Our target is a putative pre-16S rRNA nuclease from Candidatus Buchananbacteria, and the sequence shown may be one domain of it. The binder is a nanobody, a single antibody domain that reaches its target mainly through three loops, CDR1 to CDR3. Residues are numbered sequentially along each chain.

Target sequence: MKLLGLDYGEAKIGLAIGDLDSGVATPYGVIKNLGWNNVIHEIKNISDQEGITKIIVGVPVNPASLESEQIRKIENFIWQLKAKTGLEVLGQDERFSTQAAQKLIAKNRAHDDEVSAMLILQNYFDSPSK

Starting nanobody: QVQLQESGGGLVQPGGSLRLSCAASGSTSSIDSMGWYRQAPGKQREQVATIDNDGDIYYADSVKGRFTISRDNAKNTVYLQMNSLKPEDTAVYYCNALIDVNLYLTRRSWGQGTQVTVSS

Folding the sequences together gives this model.
Amino acid sequence: MKLLGLDYGEAKIGLAIGDLDSGVATPYGVIKNLGWNNVIHEIKNISDQEGITKIIVGVPVNPASLESEQIRKIENFIWQLKAKTGLEVLGQDERFSTQAAQKLIAKNRAHDDEVSAMLILQNYFDSPSK
Amino acid sequence: QVQLQESGGGLVQPGGSLRLSCAASGSTSSIDSMGWYRQAPGKQREQVATIDNDGDIYYADSVKGRFTISRDNAKNTVYLQMNSLKPEDTAVYYCNALIDVNLYLTRRSWGQGTQVTVSS
């Protein structure tokens, strides 16, 4: 069962792929965010080509605010992605994954969007509720 | 579209050296950068070194000063010279290429990996 992890951003969407049986996520690529139609189109194409059955989207949590506009945009993105792909699409709390990604990015100095997506998907695999 | 073939892995004693090679074939004009990642058992795959089309190079801090990446553009081949090897360098080393698929999508292509084992 193959899963796709997404790090949603205003300029770019980071992508990671993983297999639930192996429980290991790897970097896949990056989509330029030139609008939801092109992003959803690319994700559907990737999902069909790779045999993706579930999509995990990182949801940043701001403990100082309940009215984050970024969270609303990501939730709407998830809703649109479900509607257009017909796949199960889940939000994943990424607050601690984002801190870990920043440490890895500082160490590697490359491709932060992919690394963030990889950690989002890996956090889902490591989660007990799966 | 792009195929990657690694070679040069093996078993070596601490302090030894290895040279990895990765030849790219297929739609090689779409390659934005090439490089090496590694993965030890039970760990995340981590970036080791990258060289882009402009010749800009990146090294992970853990290998800086010991590893050297280079590229032969005529052969579409990248090399990783690994010196002063340590047991901590033991991993499967993956060649990768960052591929411009279209105006919107940049995607990684991966080799099958080559085992490097550093053991006393």
């Amino acid at each position: 069962m193959k899963l796709l992890g997404l790090d949603y951003g205003e300029a770019k969407i980071g992508l990671a792929i993983g297999d639930l049986d192996s429980g290991v996520a790897t970097p896949y690529g990056v989509i330029k965010n030139l609008g939801w139609n092109n992003v959803i189109h690319e994700i559907k194409n990737i999902s069909d080509q790779e045999g993706i059955t579930k999509i995990i989207v990182g949801v940043p949590v701001n403990p100082a605010s309940l009215e984050s506009e970024q969270i609303r945009k990501i939730e709407n993105f998830i809703w649109q992605l479900k509607a257009k792909t017909g796949l199960e699409v889940l939000g994943q709390d990424e607050r601690f994954s984002t801190q870990a990604a920043q440490k890895l990015i500082a160490k590697n100095r490359a491709h932060d969007d992919e690394v963030s997506a990889m950690l989002i998907l890996q956090n889902y695999f490591d989660s007990p509720s799966k | 579209q792009v195929q990657l073939q690694e070679s040069g892995g093996g078993l070596v004693q601490p302090g030894g050296s290895l040279r990895l090679s990765c030849a790219a074939s297929g739609s090689t004009s779409s390659i934005d950068s090439m490089g090496w990642y590694r993965q030890a058992p039970g760990k995340q795959r981590e970036q080791v070194a990258t060289i882009d089309n402009d010749g800009d190079i990146y090294y992970a801090d853990s290998v800086k000063g010991r590893f050297t990446i280079s590229r032969d553009n005529a052969k579409n081949t990248v090399y990783l010279q690994m010196n002063s090897l340590k047991p901590e360098d033991t991993a499967v080393y993956y060649c990768n290429a960052l591929i411009d698929v279209n105006l919107y999508l940049t995607r990684r292509s991966w080799g099958q990996g080559t085992q490097v084992t550093v053991s006393s």

Let us look at how the starting design sits. CDR3 does most of the work. It runs beside a target strand, where Y104, T106 and R108 of the binder make backbone-to-backbone hydrogen bonds with K32, V30 and Y28 of the target. Y104 also packs on the target's L34 and N38, and L105 packs on I46. Around them lie polar and charged contacts: N102 hydrogen-bonds to E42, R107 contacts Y28 and forms a salt bridge with E50, and R108 packs on and pairs with E114. From the framework, Q44 meets M118 and Q122, while W110 packs on P27.

Nobody has checked any of this at the bench: the structures and the outcomes alike are computed predictions. Each candidate is compared with the current lead, which at first is the starting design.

## Candidate 1: Y104->D + R108->N

Problem: Explain what Y104->D + R108->N, both in CDR3, does to the binding of the binder.

Solution: It impairs predicted binding, by a large margin, and the current lead stays. Y104 packed on the target's L34 and N38, and R108 paired with E114. The model gives no reliable placement for the new side chains. A plausible reading is that asparagine, being uncharged, cannot replace the salt bridge to E114, but the two substitutions came together and their shares cannot be separated.

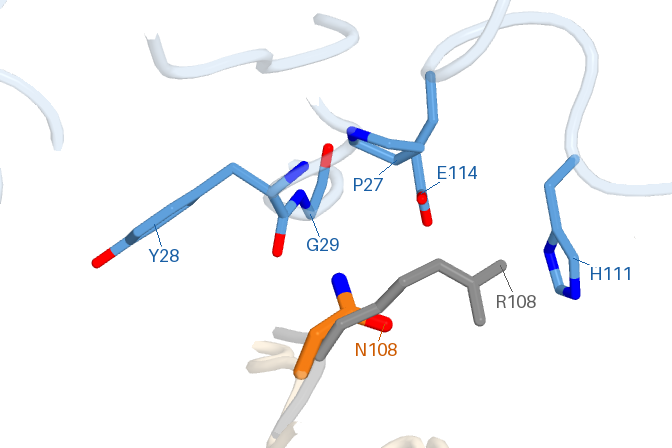
R108->N laid onto the earlier design's pose, with the old side chain gray, the new one orange and target residues, including Y28 and E114, blue. Each close-up shows one of several predicted models, with close polar atoms joined by dashes; a bond that most other predictions lack is treated as absent in the text.

## Candidate 2: L105->I

Problem: Would L105->I, in CDR3, be a gain or a loss for binding to the target?

Solution: A loss, and a large one by prediction, so the lead is unchanged. L105 packs on the target's I46. Isoleucine is just as greasy and the same size, differing only in where it branches, yet its pose cannot be trusted. Perhaps this pocket is sensitive to side-chain shape as well as to polarity.

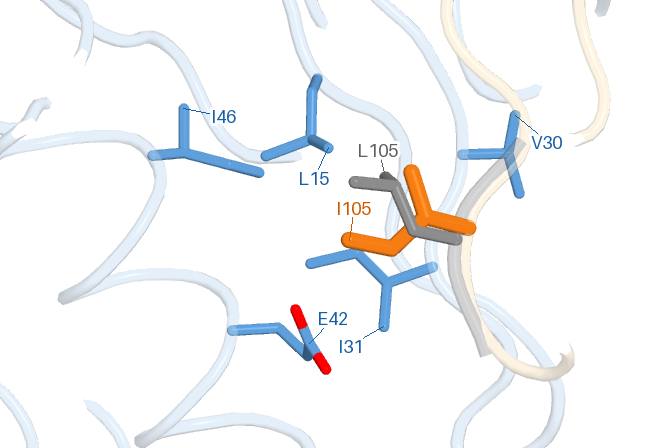
L105->I beside the target's I46, E42, I31, V30 and L15.

## Candidate 3: N102->L + L103->A

Problem: What is the net effect on binding when the current lead is altered to give the N102->L + L103->A variant?

Solution: A net loss in predicted binding, again large; the lead holds. N102 hydrogen-bonds to the target's E42, whereas L103 only grazes K32. Leucine has no polar group in its side chain to offer E42, which may account for part of the loss. The modelled pose is too uncertain to show what replaces that bond, and the pair does not reveal how much L103->A matters.

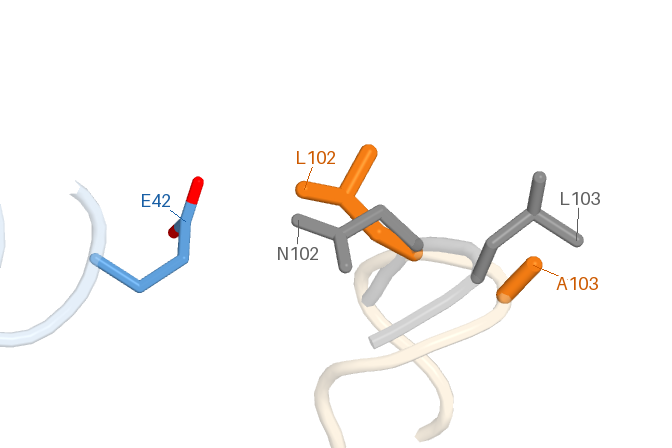
N102->L and L103->A in CDR3, with the target's E42.

## Candidate 4: Y58->E + N102->T

Problem: Suppose Y58->E, in CDR2, and N102->T, in CDR3, were introduced into the binder together. What would happen to its binding?

Solution: It would probably weaken, by a plain margin, and the lead stays as it was. Y58 has only a glancing contact with the target's N108, while N102 holds the hydrogen bond to E42. Threonine is polar too, so polarity alone may not be enough at 102. With no dependable pose and two substitutions at once, the cause stays open.

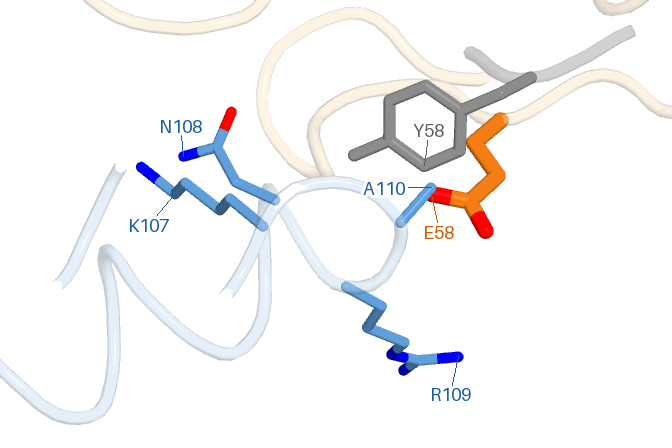
Y58->E near the target's loop residues K107, N108, R109 and A110.

## Candidate 5: Y104->I

Problem: Explain what Y104->I does to the binding of the binder.

Solution: It enhances predicted binding, by a plain margin, and this variant becomes the current lead. The backbone hydrogen bond to the target's K32 survives, as does the packing on L34 and N38. I104 adds packing on I31 and E42. The likely reason is that a compact, wholly apolar side chain suits this patch better than tyrosine with its polar hydroxyl.

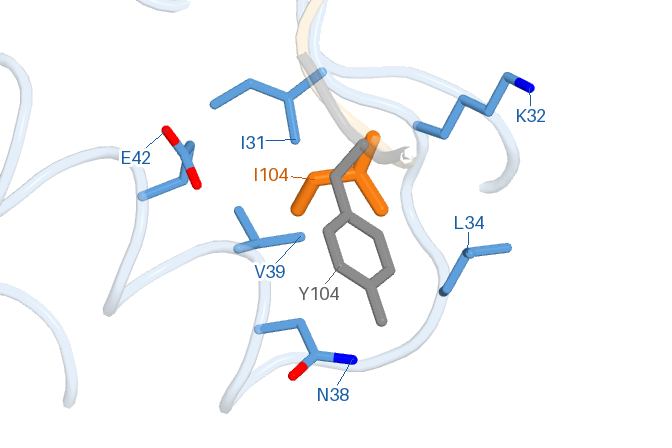
Y104->I against the target's I31, K32, L34, N38, V39 and E42.

## Candidate 6: N102->R

Problem: Would N102->R be a gain or a loss for binding to the target?

Solution: A loss, predicted to be large; the lead with I104 stands. This time position 102 changes alone, so the effect belongs to it. N102 hydrogen-bonds to the target's E42, and arginine's positive charge might seem welcome beside that acid. The prediction says otherwise, and without a confident pose the contacts do not explain why.

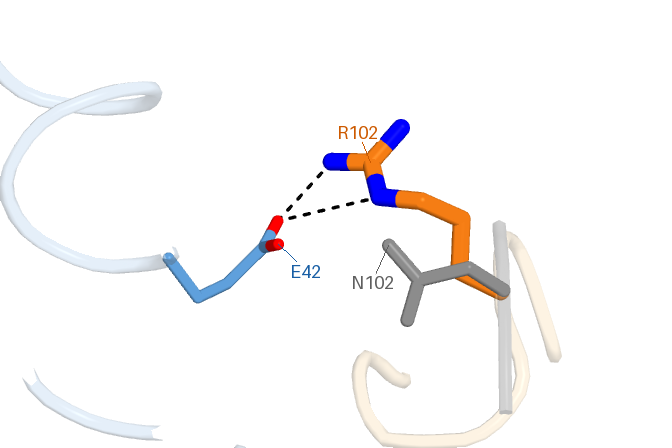
N102->R facing the target's E42.

## Candidate 7: L98->F + I104->F

Problem: What is the net effect on binding when the current lead is altered to give the L98->F + I104->F variant, with both positions in CDR3?

Solution: No net effect is predicted, so the lead is kept. F98 packs on the target's V30 and E114, where L98 barely reached E114, and the binder's Q44 gains packing on Q122. F104 keeps the backbone bond to K32 and the packing on L34, N38 and E42, but gives up I31. Gains and losses may roughly cancel; at least in this pairing, an apolar ring at 104 is tolerated.

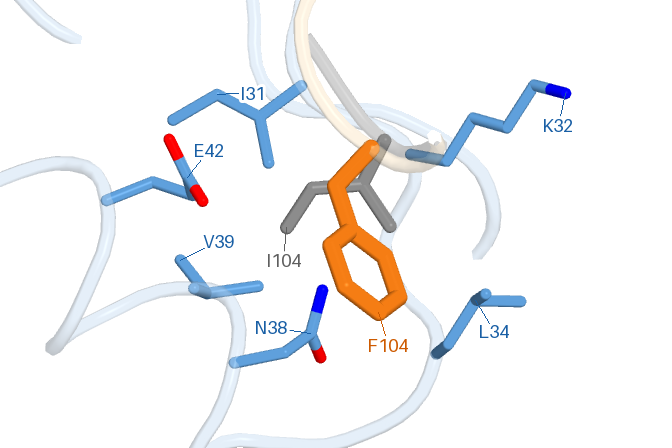
I104->F against the target's I31, K32, L34, N38, V39 and E42.

## Candidate 8: N102->Y + T106->L

Problem: Suppose N102->Y + T106->L were introduced into the binder. What would happen to its binding?

Solution: It would probably weaken, and by a large margin in the prediction; the lead remains. N102 has its hydrogen bond to the target's E42. T106 contributes a backbone bond to V30, a contact that does not depend directly on its side chain. Neither new residue has a trustworthy pose. Tyrosine's bulk at 102 may be a poor fit, but the role of T106->L cannot be isolated.

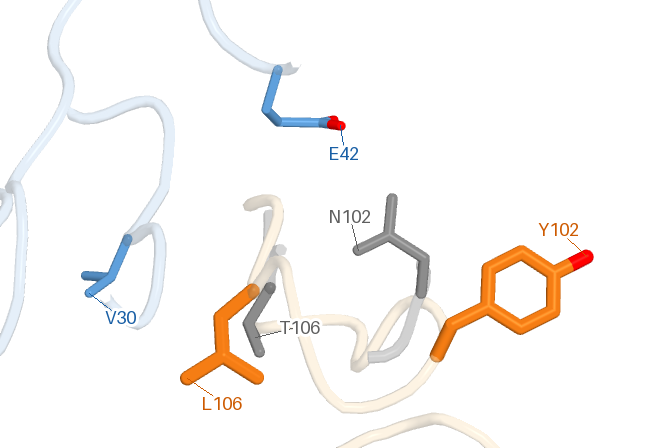
N102->Y and T106->L, with the target's E42 and V30.

## Candidate 9: R107->D

Problem: Explain what R107->D, in CDR3, does to the binding of the binder.

Solution: It impairs predicted binding, with a large drop, and the lead is retained. R107 packs on and hydrogen-bonds to the target's Y28, and its positive charge pairs with E50. Aspartate reverses that charge, so repulsion from E50 is a reasonable inference. No confident pose emerges to confirm it.

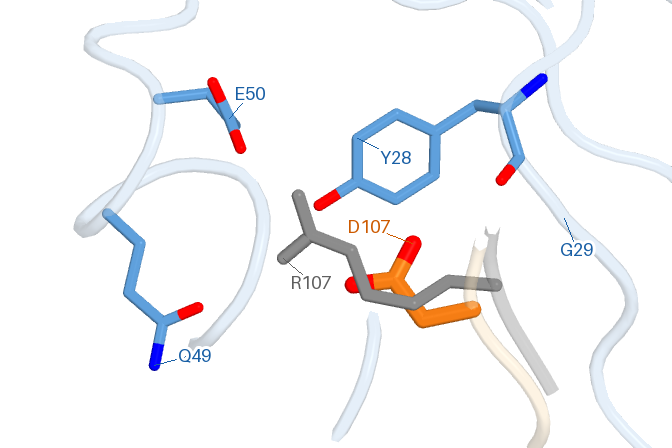
R107->D laid onto the earlier design's pose, near the target's Y28, G29, Q49 and E50.

## Candidate 10: R108->S

Problem: Would R108->S be a gain or a loss for binding to the target?

Solution: A loss, large by prediction, and the lead does not change. Here R108 is altered by itself. It forms a salt bridge with the target's E114 and packs on it, besides making a backbone hydrogen bond to Y28. Serine is short and uncharged, so the lost pairing with E114 probably matters, although the variant's own contacts cannot be read with confidence.

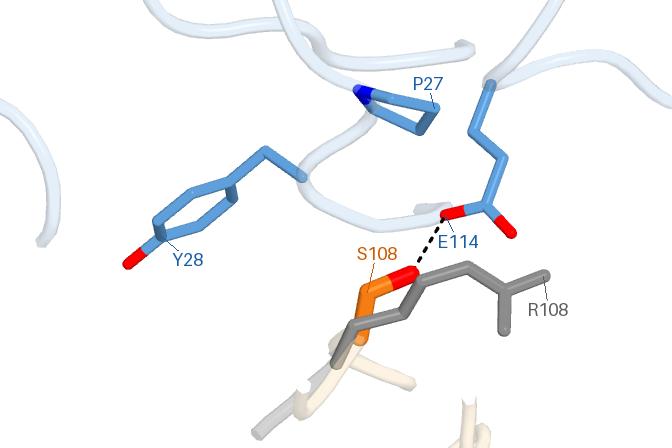
R108->S near the target's P27, Y28 and E114.

## Candidate 11: I104->W + R108->L

Problem: What is the net effect on binding when the current lead is altered to give the I104->W + R108->L variant?

Solution: A net loss in predicted binding, and a large one; the lead survives. I104 packs on the target's I31, L34, N38 and E42, and R108 pairs with E114. Leucine is apolar and cannot form that salt bridge, which fits the drop. Tryptophan's greater bulk at 104 might also hurt, but the two are not separated and the pose is unreliable.

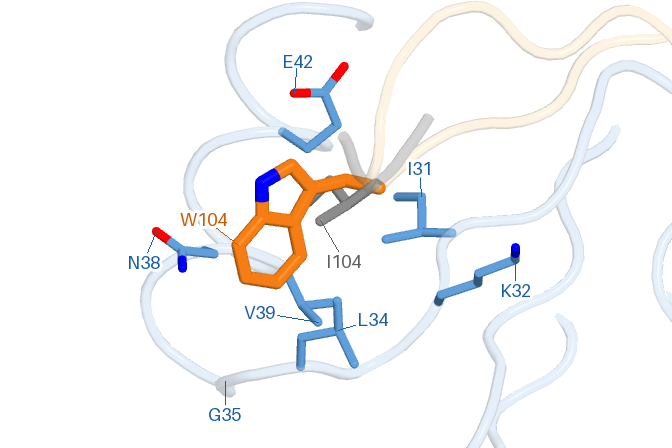
I104->W against the target's I31, K32, L34, G35, N38, V39 and E42.

## Candidate 12: N102->A + L105->M

Problem: Suppose N102->A + L105->M were introduced into the binder. What would happen to its binding?

Solution: It would probably weaken, with a large predicted loss, leaving the lead in place. In the lead, N102 hydrogen-bonds to the target's E42, and L105 packs on E42 and I46. Alanine's side chain cannot hydrogen-bond, so that link to E42 is presumably gone. Methionine stays apolar but is longer and unbranched; whether it helps or harms cannot be told from this pair, whose pose is uncertain.

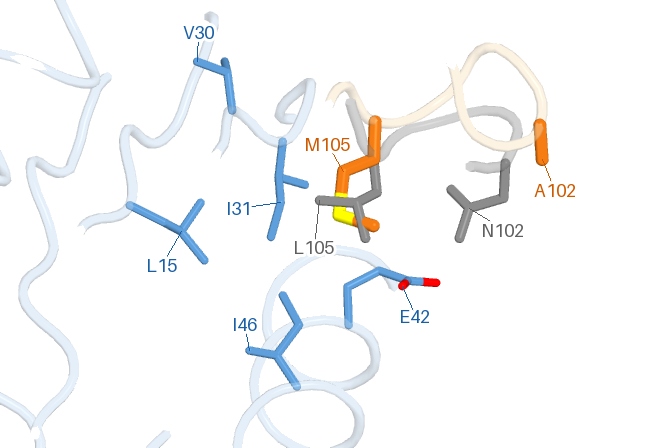
N102->A and L105->M near the target's L15, V30, I31, E42 and I46.

## Candidate 13: L105->V

Problem: Explain what L105->V does to the binding of the binder.

Solution: It impairs predicted binding, by a plain margin, so the lead is unchanged. This pose can be read. V105 packs on the target's I31 and E42 but no longer on I46, and the binder's R108 loses its packing on E114. Valine is smaller than leucine, which may be why it fails to fill the space by I46.

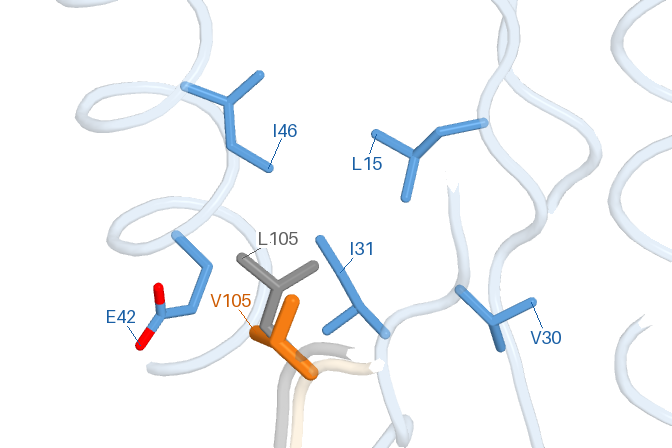
L105->V beside the target's L15, V30, I31, E42 and I46.

## Candidate 14: L103->P + T106->E

Problem: Would L103->P + T106->E be a gain or a loss for binding to the target?

Solution: A gain, of plain size by prediction, and both substitutions are carried into the new lead beside I104. The contacts hardly move: P103 grazes the target's K32 as L103 did, and E106 keeps the backbone hydrogen bond to V30. They do not explain the improvement, nor show which of the two deserves the credit.

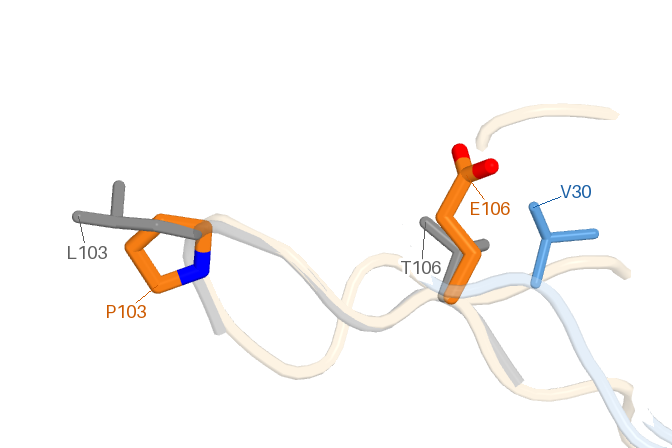
L103->P and T106->E in CDR3, with the target's V30.

## Candidate 15: S33->A

Problem: What is the net effect on binding when the current lead is altered to give the S33->A variant, a change in CDR1?

Solution: A net gain in predicted binding, plain in size, and A33 joins the lead. S33 only brushed the target's H111, and A33 has no steady contact at all. The new contacts arise elsewhere in the binder: Y37 packs on and hydrogen-bonds to D112, and Q47 hydrogen-bonds to D112 too. The benefit therefore looks indirect, though how the smaller side chain brings it about is not shown.

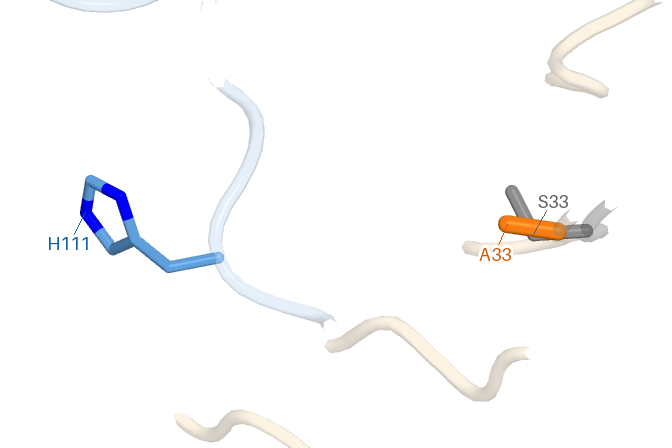
S33->A near the target's H111.

## Candidate 16: D52->T + I104->Y

Problem: Suppose D52->T, in CDR2, and I104->Y were introduced into the binder together. What would happen to its binding?

Solution: It would probably weaken, with a large predicted loss; the lead stays. Y104 keeps the backbone bond to the target's K32 and the packing on L34, N38 and E42, but loses I31. T52 drops a light touch on R109 and A110. The contacts of Y37 and Q47 with D112 vanish as well, which fits the loss, though the pair leaves the blame undivided.

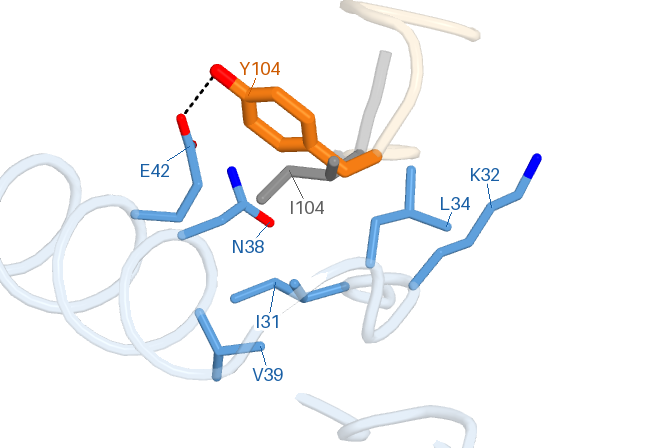
I104->Y against the target's I31, K32, L34, N38, V39 and E42.

## Candidate 17: D56->W + I104->Y

Problem: Explain what D56->W, in CDR2, together with I104->Y does to the binding of the binder.

Solution: It impairs predicted binding, again by a large margin, and the lead is kept. W56 is much bulkier than D56, yet it merely grazes the target's N108 and loses touch with A110. Y104 gives up I31 once more. Y37 no longer packs on P27 or D112, nor Q47 on D112. This lost packing may contribute, but neither substitution can be blamed alone.

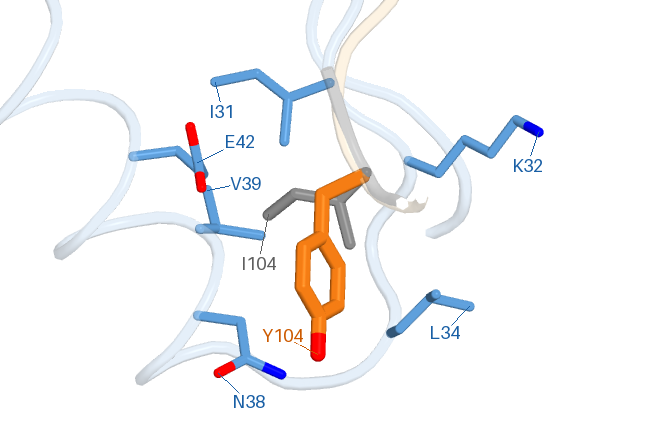
I104->Y in the D56->W variant, with the target's I31, K32, L34, N38, V39 and E42.

## Candidate 18: Y58->E + E106->Q

Problem: Would Y58->E + E106->Q be a gain or a loss for binding to the target?

Solution: A loss, of plain size in the prediction, and the lead is not replaced. In the lead, Y58 packs on the target's A110 and H111; E58 packs on N108 instead. Y37 loses its contacts with P27 and D112. Q106 retains the backbone bond to V30, so the contacts reveal no cost from its lost charge. The lost packing around Y58 and Y37 is the likelier clue, but the pair cannot settle it.

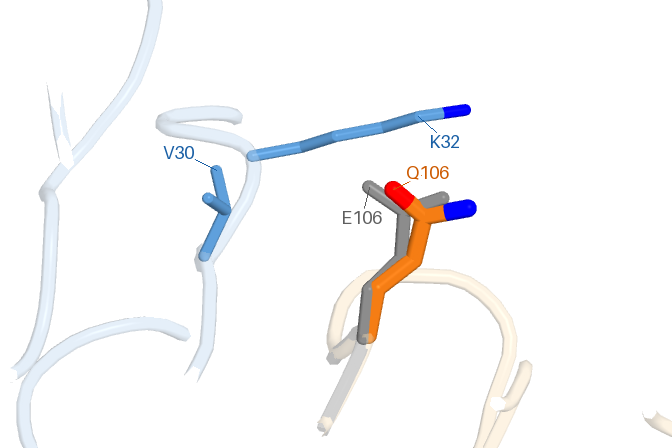
E106->Q near the target's V30 and K32.

## What this target wants from a binder

The overall best is the lead that emerged with S33->A. It carries S33->A + L103->P + Y104->I + T106->E and is predicted to bind far better than the starting design, with moderate confidence in its modelled interface.

Final nanobody: QVQLQESGGGLVQPGGSLRLSCAASGSTSSIDAMGWYRQAPGKQREQVATIDNDGDIYYADSVKGRFTISRDNAKNTVYLQMNSLKPEDTAVYYCNALIDVNPILERRSWGQGTQVTVSS

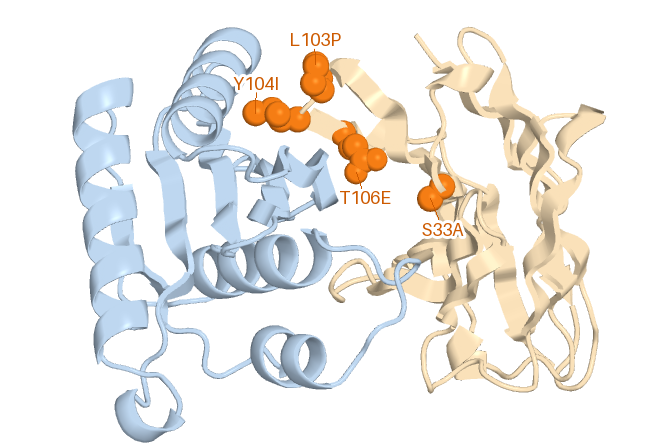
The whole final complex, target pale blue and binder pale orange, with the side chains that differ from the start as orange spheres.

What do the predictions favor? First, a CDR3 that keeps its backbone hydrogen bonds to the target's Y28, V30 and K32, with well-chosen side chains between and around them. At 104 they favor a compact apolar residue: isoleucine beats tyrosine on its own, and phenylalanine holds level alongside L98->F. Aspartate, tryptophan and a return to tyrosine all appear in losing pairs. At 105 leucine is best of those tried, since isoleucine and valine each lose alone and methionine loses in company.

Keep asparagine at 102, facing E42. Every replacement there loses, though only arginine was tried alone. Keep the positive charges at 107 and 108, close to the acids E50, E114 and D112: reversing the first or removing the second is costly in the predictions. R107's pairing with E50 is absent from the final interface, however, so its packing on Y28 may matter as well.

Around the edge, the predictions favor small alanine at 33, along with Y37 and Q47 reaching D112, and tyrosine at 58 packing on A110 and H111. Glutamate at 58 loses twice, each time in a pair. D52 and D56 are best left alone until they are tested singly. Proline at 103 and glutamate at 106 are favored as a pair, with their separate merits unknown.